# Tuning a nanobody against a DUF4404 family protein

The target is a DUF4404 family protein from Oceanospirillaceae, possibly just one domain of it.

Target sequence: MPKQTLKNALSELKESIESDDLKDTTQVEDLAERIEHQLEYKDVSDWDEDLITELEQQVIEFEEQHPMISGALKSIVNALQSIGV

Starting nanobody, numbered sequentially along its chain: QVQLQESGGGLVQAGGSLRLSCKASGIFVSSYLMTWYRQAPGKERELVALIYRLGQTETVDSVKGRFTISRDNVQNTVYLEMNNLKPEDTAVYYCNAERRFKGLDYWGQGTQVTVSS

Modelled complex:
């Protein structure tokens, strides 16, 4: 189920943020909460077109020093692509 | 220690305008997802509008074009500007501050908005 896969990936991100000592999670939290809002309130055809691009920028940002957060973000990208975003 | 204080509610005629304020203490509104909800008698609480930390906003379709959420980081206050009010906008309006990915969630006590015909 593609939406459940996305929910699971968001849970992975939450766990990664909670276990990481990262001080500034502003952009990641905003992106994840935007995705949650769209999942709850919008049809997929109405989701923001730039989500994957923004997430990929965050994957690159965290890749070297926060690999668990980067990995969770990659999981979200994969789930969004499975939905057709 | 965290408090959200809503104000600006009241009785207004249909077509009128109100501005709600949510003053925060104990947190910075710029660090939270700030949301206005409303609850009419006998109905479930519903989302009205929200503003993300980086300033993007969302507004539900039923109030789009009529309501605007905004934030003043210096005054540590979130606003809901409500124009062209309709009787169906009658509700208690609640301010919410949330960091879902940190498990933080705070609510104000609400302010009553009543729109008469």
């Amino acid at each position: 189920m593609p939406k459940q896969t996305l929910k699971n990936a968001l849970s992975e991100l939450k766990e990664s943020i909670e276990s990481d000592d990262l001080k500034d999670t502003t952009q990641v939290e905003d992106l994840a909460e935007r995705i949650e809002h769209q999942l709850e309130y919008k049809d997929v055809s109405d989701w923001d077109e730039d989500l994957i691009t923004e997430l990929e920028q965050q994957v690159i940002e965290f890749e070297e020093q926060h690999p668990m957060i980067s990995g969770a973000l990659k999981s979200i990208v994969n789930a969004l692509q499975s939905i057709g975003v | 220690q965290v408090q959200l204080q809503e104000s600006g509610g009241g009785l207004v005629q249909a077509g009128g305008s109100l501005r709600l304020s949510c003053k925060a203490s104990g947190i910075f509104v710029s660090s939270y997802l700030m949301t206005w909800y409303r609850q009419a008698p006998g109905k479930e609480r519903e989302l009205v509008a929200l503003i993300y930390r980086l300033g993007q906003t969302e507004t539900v379709d039923s109030v789009k074009g009529r309501f605007t959420i905004s934030r003043d980081n210096v005054q540590n206050t979130v606003y809901l500007e409500m124009n062209n009010l309709k009787p169906e906008d009658t509700a208690v309006y609640y301010c919410n501050a949330e960091r879902r990915f940190k498990g933080l969630d705070y609510w104000g006590q609400g302010t009553q908005v009543t729109v008469s015909s």

None of these binders has been made or tested, so every structure and binding effect here is a prediction.

## The CDR1 and CDR2 contacts

Does Leu33Ser + Glu58Trp make the nanobody bind more or less avidly than the starting design, our baseline? Less avidly, by prediction. In CDR1, Ser33 hydrogen-bonds to the target's Glu33, which leucine packed against. In CDR2, Glu58 lay against the target's His37 and formed a salt bridge with its Lys42, whereas Trp58 rests on Tyr41 and Lys42 with no charge to offer. Losing that ion pair may matter, but either substitution could be responsible.

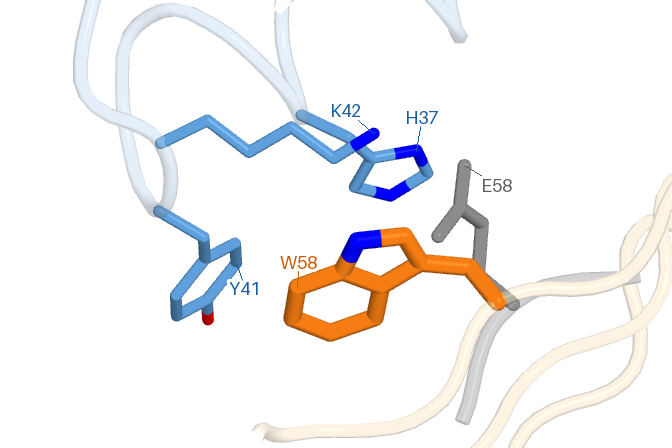
Glu58Trp beside the target's His37, Tyr41 and Lys42, with the old side chain gray, the new one orange and target residues blue. Dashes in these pictures mark polar contacts in a single prediction; the description keeps to bonds found in a majority of the models.

## The CDR3 loop

Is there any binding penalty from Arg99Tyr + Phe101Leu? Yes, a large predicted one, and no reliable complex emerges. In the baseline, Arg99 pairs with the target's Glu29 and hydrogen-bonds to Thr25, while Phe101 nestles against a partly hydrophobic patch that includes the target's Leu10, Leu13, Ile17 and Ala32. The mutant removes a charge and shrinks an anchor at once, so the blame cannot be divided.

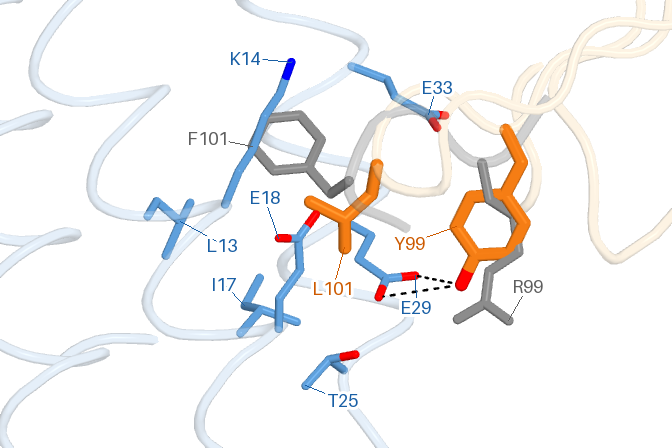
Phe101Leu and Arg99Tyr with the target's Leu13, Lys14, Ile17, Glu18, Thr25, Glu29 and Glu33.

Does Arg100Gly help, hurt or do nothing? It is predicted to hurt badly, leaving the binding mode uncertain. Arg100 forms a salt bridge with the target's Glu36, lies against Glu33 and hydrogen-bonds to it through the backbone. Glycine has no side chain for the first two jobs, and its flexibility may loosen the loop as well.

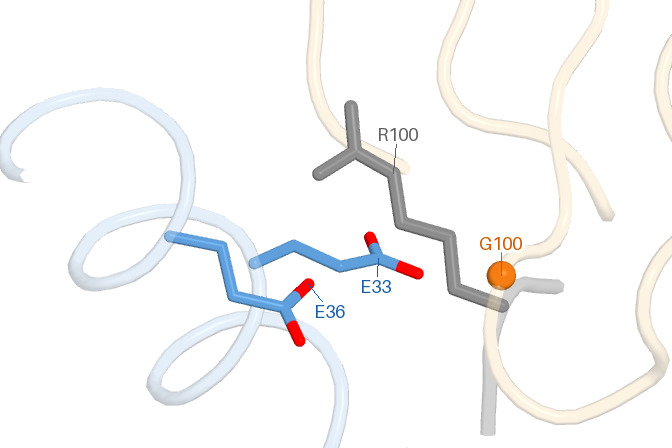
Arg100Gly near the target's Glu33 and Glu36.

Does Phe101Met make a better or a worse binder? A better one, in the model. Methionine keeps the ring's contacts with the target's Leu13, Lys14, Ile17 and Ala32, gives up Leu10, Glu33 and Glu36, and picks up Glu29. The binder's Arg99 also lets go of the target's Thr25. The gain evidently does not come from touching more, and a flexible hydrophobic chain may simply fit this patch better than a rigid ring. This mutant becomes the baseline.

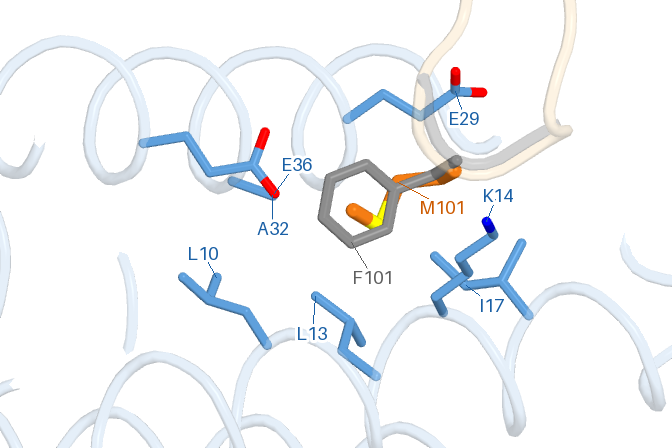
Phe101Met among the target's Leu10, Leu13, Lys14, Ile17, Glu29, Ala32 and Glu36.

## Across CDR2 and CDR3

Would Gln56Asp + Lys102Ile bind more weakly or more strongly than the baseline? More weakly, the prediction says. Asp56 trades glutamine's hydrogen bond and packing with the target's Arg34 for a salt bridge. Ile102 only grazes the target's Ile17 and Glu18, where lysine packed on Ile17. The binder's Arg53 also loses its salt bridge to the target's Asp30, so one new ion pair comes at the cost of another.

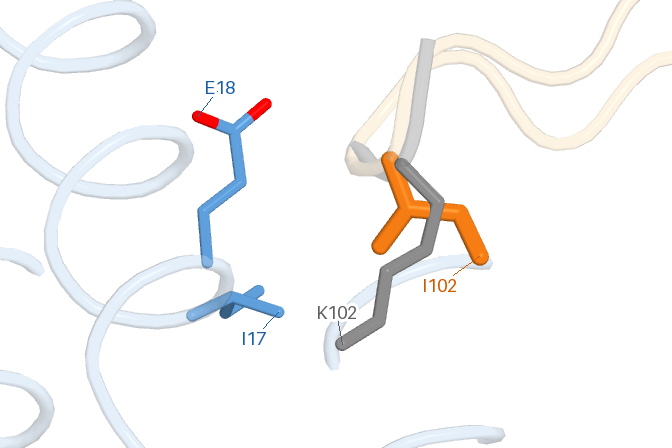
Lys102Ile beside the target's Ile17 and Glu18.

Is Leu50Tyr + Arg99Pro more or less avid than the baseline? It is computed to be far less avid, with no convincing docked arrangement. Leu50 sits against the target's His37, where tyrosine may be too bulky. Proline removes Arg99's salt bridge to the target's Glu29 and constrains the backbone. Either could be enough.

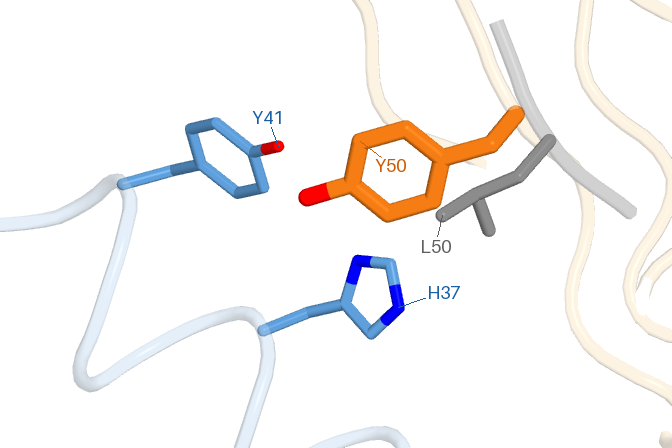
Leu50Tyr near the target's His37 and Tyr41.

Does Tyr52Glu + Arg100Lys cost any binding? Yes, the predicted cost is heavy, and the nanobody can no longer be placed with confidence. Tyr52 lies across the target's Asp30, Glu33 and Arg34, so glutamate would bring a negative charge close to acidic neighbors. Lysine keeps the charge that Arg100 offers the target's Glu36, though with less reach. This pairing cannot tell us whether lysine alone would be tolerated.

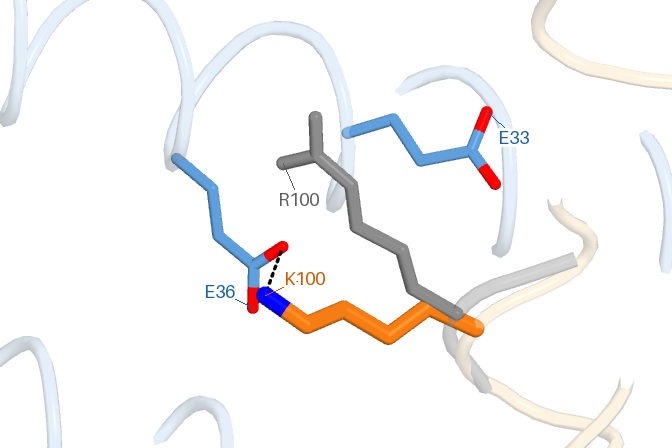
Arg100Lys with the target's Glu33 and Glu36.

Is Leu33Ile + Arg53Lys helpful, harmful or neutral? Very harmful, by prediction, and again the complex is poorly defined. Arg53 forms salt bridges with the target's Glu29, Asp30 and Glu33, a spread that lysine's single amino group might struggle to cover. Isoleucine branches closer to the backbone than leucine, which could disturb the packing on the target's Glu33. Both swaps look conservative, and neither is tested alone.

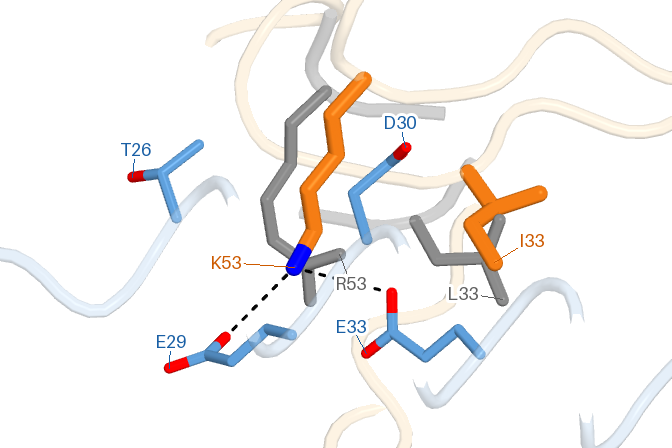
Arg53Lys and Leu33Ile by the target's Thr26, Glu29, Asp30 and Glu33.

## Facing the target's central helix

Does Glu58Gln leave us with a better or a worse binder? A much worse one, as modelled. Glutamine is nearly the same shape as glutamate, but it loses the salt bridge to the target's Lys42 and merely brushes Arg34, His37 and Asp48. A new salt bridge from the binder's Arg100 to the target's Glu40 does not compensate. This single substitution suggests that the negative charge at 58 matters.

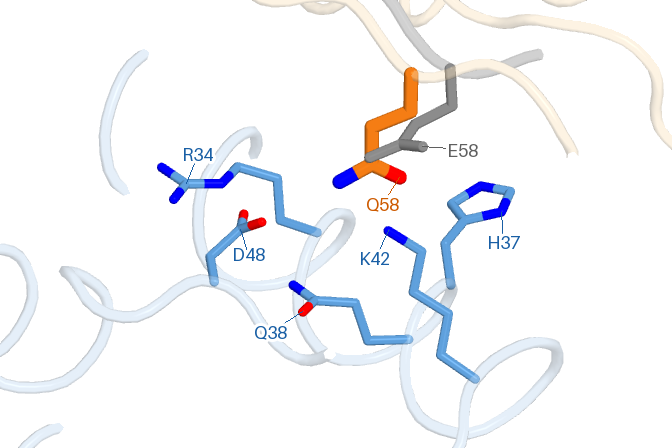
Glu58Gln amid the target's Arg34, His37, Gln38, Lys42 and Asp48.

Would Tyr52His weaken or strengthen binding? It is expected to weaken it sharply. The smaller, more polar ring keeps contact with the target's Arg34 but loses Asp30 and Glu33. Next door, the binder's Arg53 loses its packing on the target's Thr26 and its salt bridge to Asp30. A larger, more hydrophobic ring may help seat this whole stretch of CDR2.

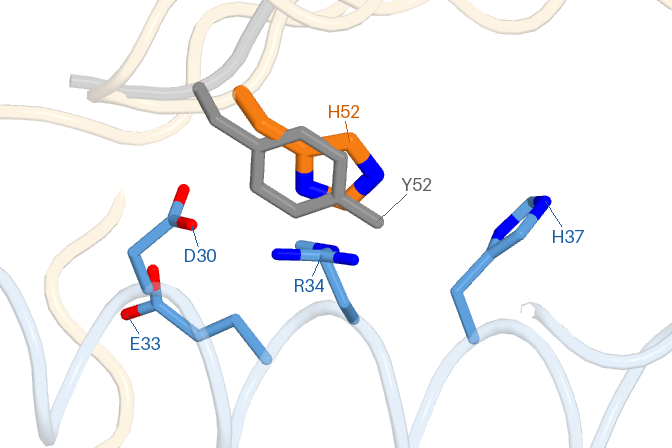
Tyr52His with the target's Asp30, Glu33, Arg34 and His37.

Does Arg99Lys bind more or less avidly than the baseline? Far less avidly, according to the prediction. Despite keeping the charge, lysine loses the salt bridge to the target's Glu29 and only skims Glu33. The binder's Leu50 also parts from the target's His37, and its Tyr52 from Asp30. Arginine's reach and shape seem to count here, since positive charge alone is not enough.

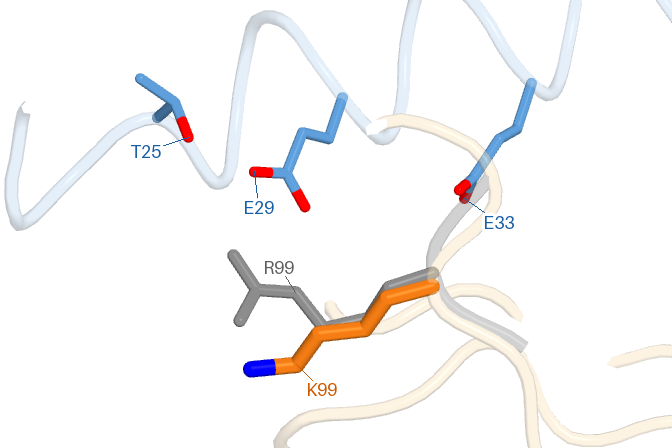
Arg99Lys near the target's Thr25, Glu29 and Glu33.

## The acidic patch and its surroundings

Is there a penalty for Arg53Gln + Lys102Arg? None; the model predicts a bonus. Gln53 gives up arginine's salt bridges but keeps its packing on the target's Thr26 and Asp30 and its backbone hydrogen bond to Asp30, while hydrogen-bonding to Glu33. Arg102 still rests on the target's Ile17, and adds hydrogen bonds to Thr25 and the backbone of Ile17 and Leu22, plus a salt bridge to Glu29. That network plausibly drives the gain, though the pair does not isolate it. Both substitutions join the baseline.

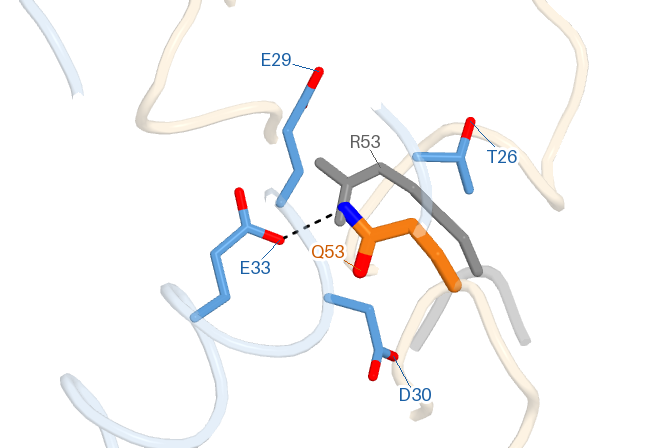
Arg53Gln beside the target's Thr26, Glu29, Asp30 and Glu33.

Does Gly103Asp help, hurt or make no difference? It comes out about neutral in the prediction. Glycine makes no lasting contact with the target. Aspartate gains a salt bridge to the target's Lys14 but also sits near its Glu18, so attraction and repulsion may cancel. The baseline keeps glycine.

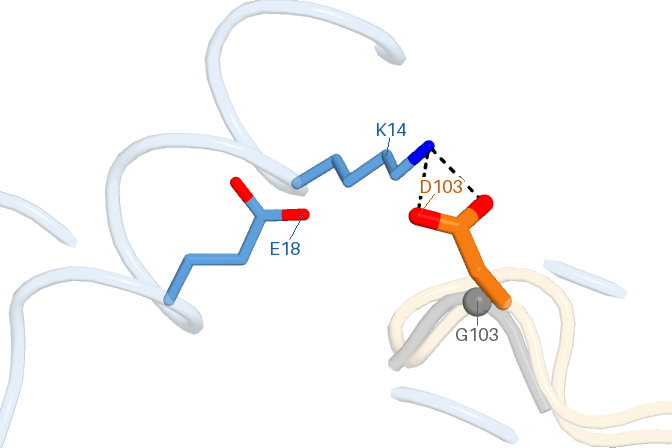
Gly103Asp with the target's Lys14 and Glu18.

Is Tyr52Phe + Glu58Asp a better or a worse binder? A better one, as computed. Phe52 sheds the hydroxyl, stays on the target's Glu33 and Arg34, and now also meets His37. The shorter Asp58 retains the salt bridge to the target's Lys42 and the packing on His37, and adds a hydrogen bond to that histidine. The binder's Lys64 ends up near the like-charged Lys42, and its Arg102 loses the backbone bond to the target's Ile17, but a snugger fit around His37 may outweigh both. The pair is carried forward.

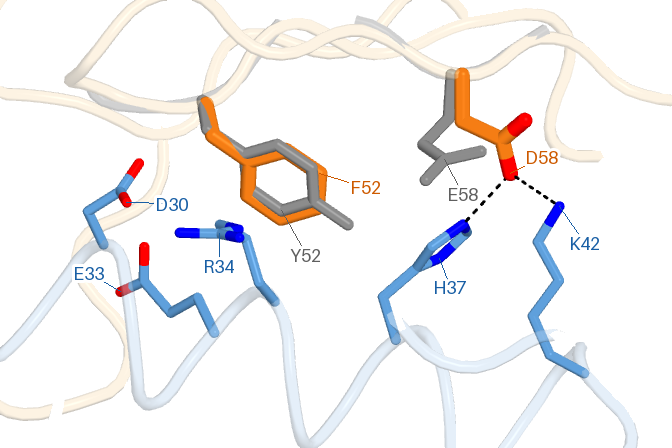
Tyr52Phe and Glu58Asp with the target's Asp30, Glu33, Arg34, His37 and Lys42.

Would Gln53Arg + Gln56Leu bind more weakly or more strongly? More weakly, the model suggests. Arg53 restores salt bridges to the target's Glu29 and Glu33. Leu56 still packs on the target's Arg34 but cannot make glutamine's hydrogen bonds to Arg34 and Asp48. Their loss is a plausible cause, although the returning arginine may contribute.

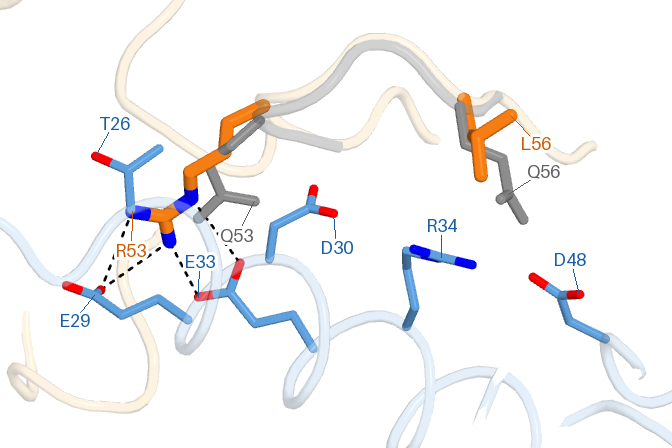
Gln53Arg and Gln56Leu near the target's Thr26, Glu29, Asp30, Glu33, Arg34 and Asp48.

Does Phe52Asp raise or lower avidity? It lowers it steeply in the prediction, and no dependable binding mode remains. Aspartate removes the ring that covers the target's Glu33, Arg34 and His37, and puts a negative charge near Asp30 and Glu33. Along with the histidine and glutamate mutants, this points to a need for a large hydrophobic ring.

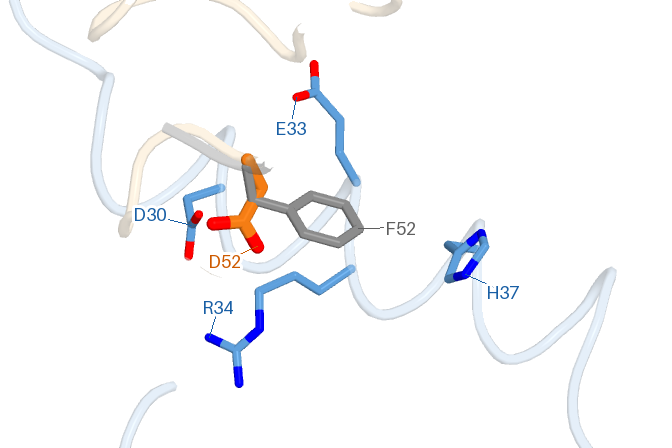
Phe52Asp, laid onto the baseline's pose, with the target's Asp30, Glu33, Arg34 and His37.

Does Arg99Met carry a binding penalty? Yes, one is predicted. Methionine packs on the target's Glu29 but cannot form arginine's salt bridge, and the binder's Arg102 loses its own bridge to that glutamate. New backbone hydrogen bonds to Glu29 from binder residues 100 and 101 do not make up the difference. The contacts do not clearly explain why this penalty is milder than lysine's was on an earlier baseline.

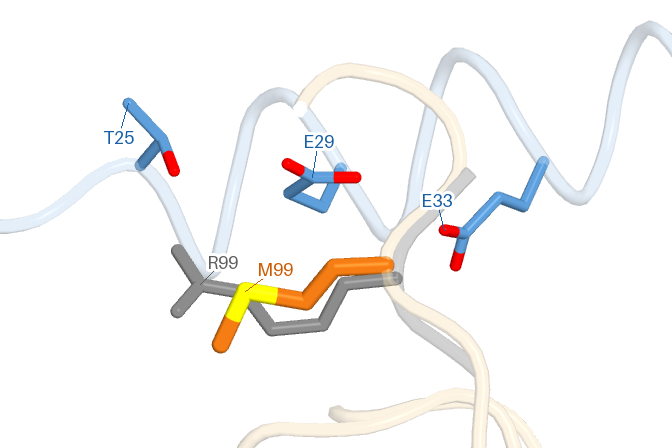
Arg99Met near the target's Thr25, Glu29 and Glu33.

## The whole interface

The best design carries Tyr52Phe + Arg53Gln + Glu58Asp + Phe101Met + Lys102Arg. It is predicted to bind far better than the starting nanobody, with a confidently modelled interface.

Its sequence: QVQLQESGGGLVQAGGSLRLSCKASGIFVSSYLMTWYRQAPGKERELVALIFQLGQTDTVDSVKGRFTISRDNVQNTVYLEMNNLKPEDTAVYYCNAERRMRGLDYWGQGTQVTVSS

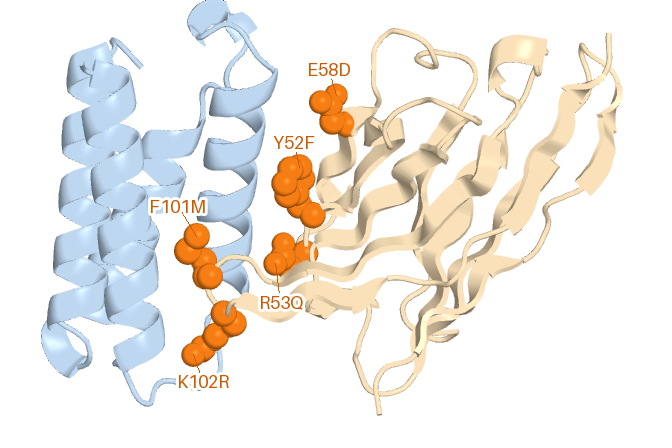
The final complex, target pale blue and binder pale orange, with side chains that differ from the start shown as orange spheres.

In CDR3, the predictions favor arginines at 99 and 100, facing the target's Glu29 and Glu36. They prefer methionine to phenylalanine at 101, against the target's Leu13, Ile17 and Ala32. Arginine at 102, reaching the target's Thr25 and Glu29, is favored in combination with glutamine at 53.

Around CDR2, they favor phenylalanine at 52 over the target's Glu33, Arg34 and His37, together with aspartate at 58 for its His37 and Lys42. Glutamine at 56 supplies hydrogen bonds to the target's Arg34 and Asp48. The leucines at 33 and 50 seem worth keeping, though they were only changed alongside other residues.

The predictions argue against small polar or acidic residues at 52, a neutral residue at 58, glycine at 100 and replacing Arg99, even with lysine. They also give no automatic reward for a new salt bridge, particularly when a like charge sits beside it.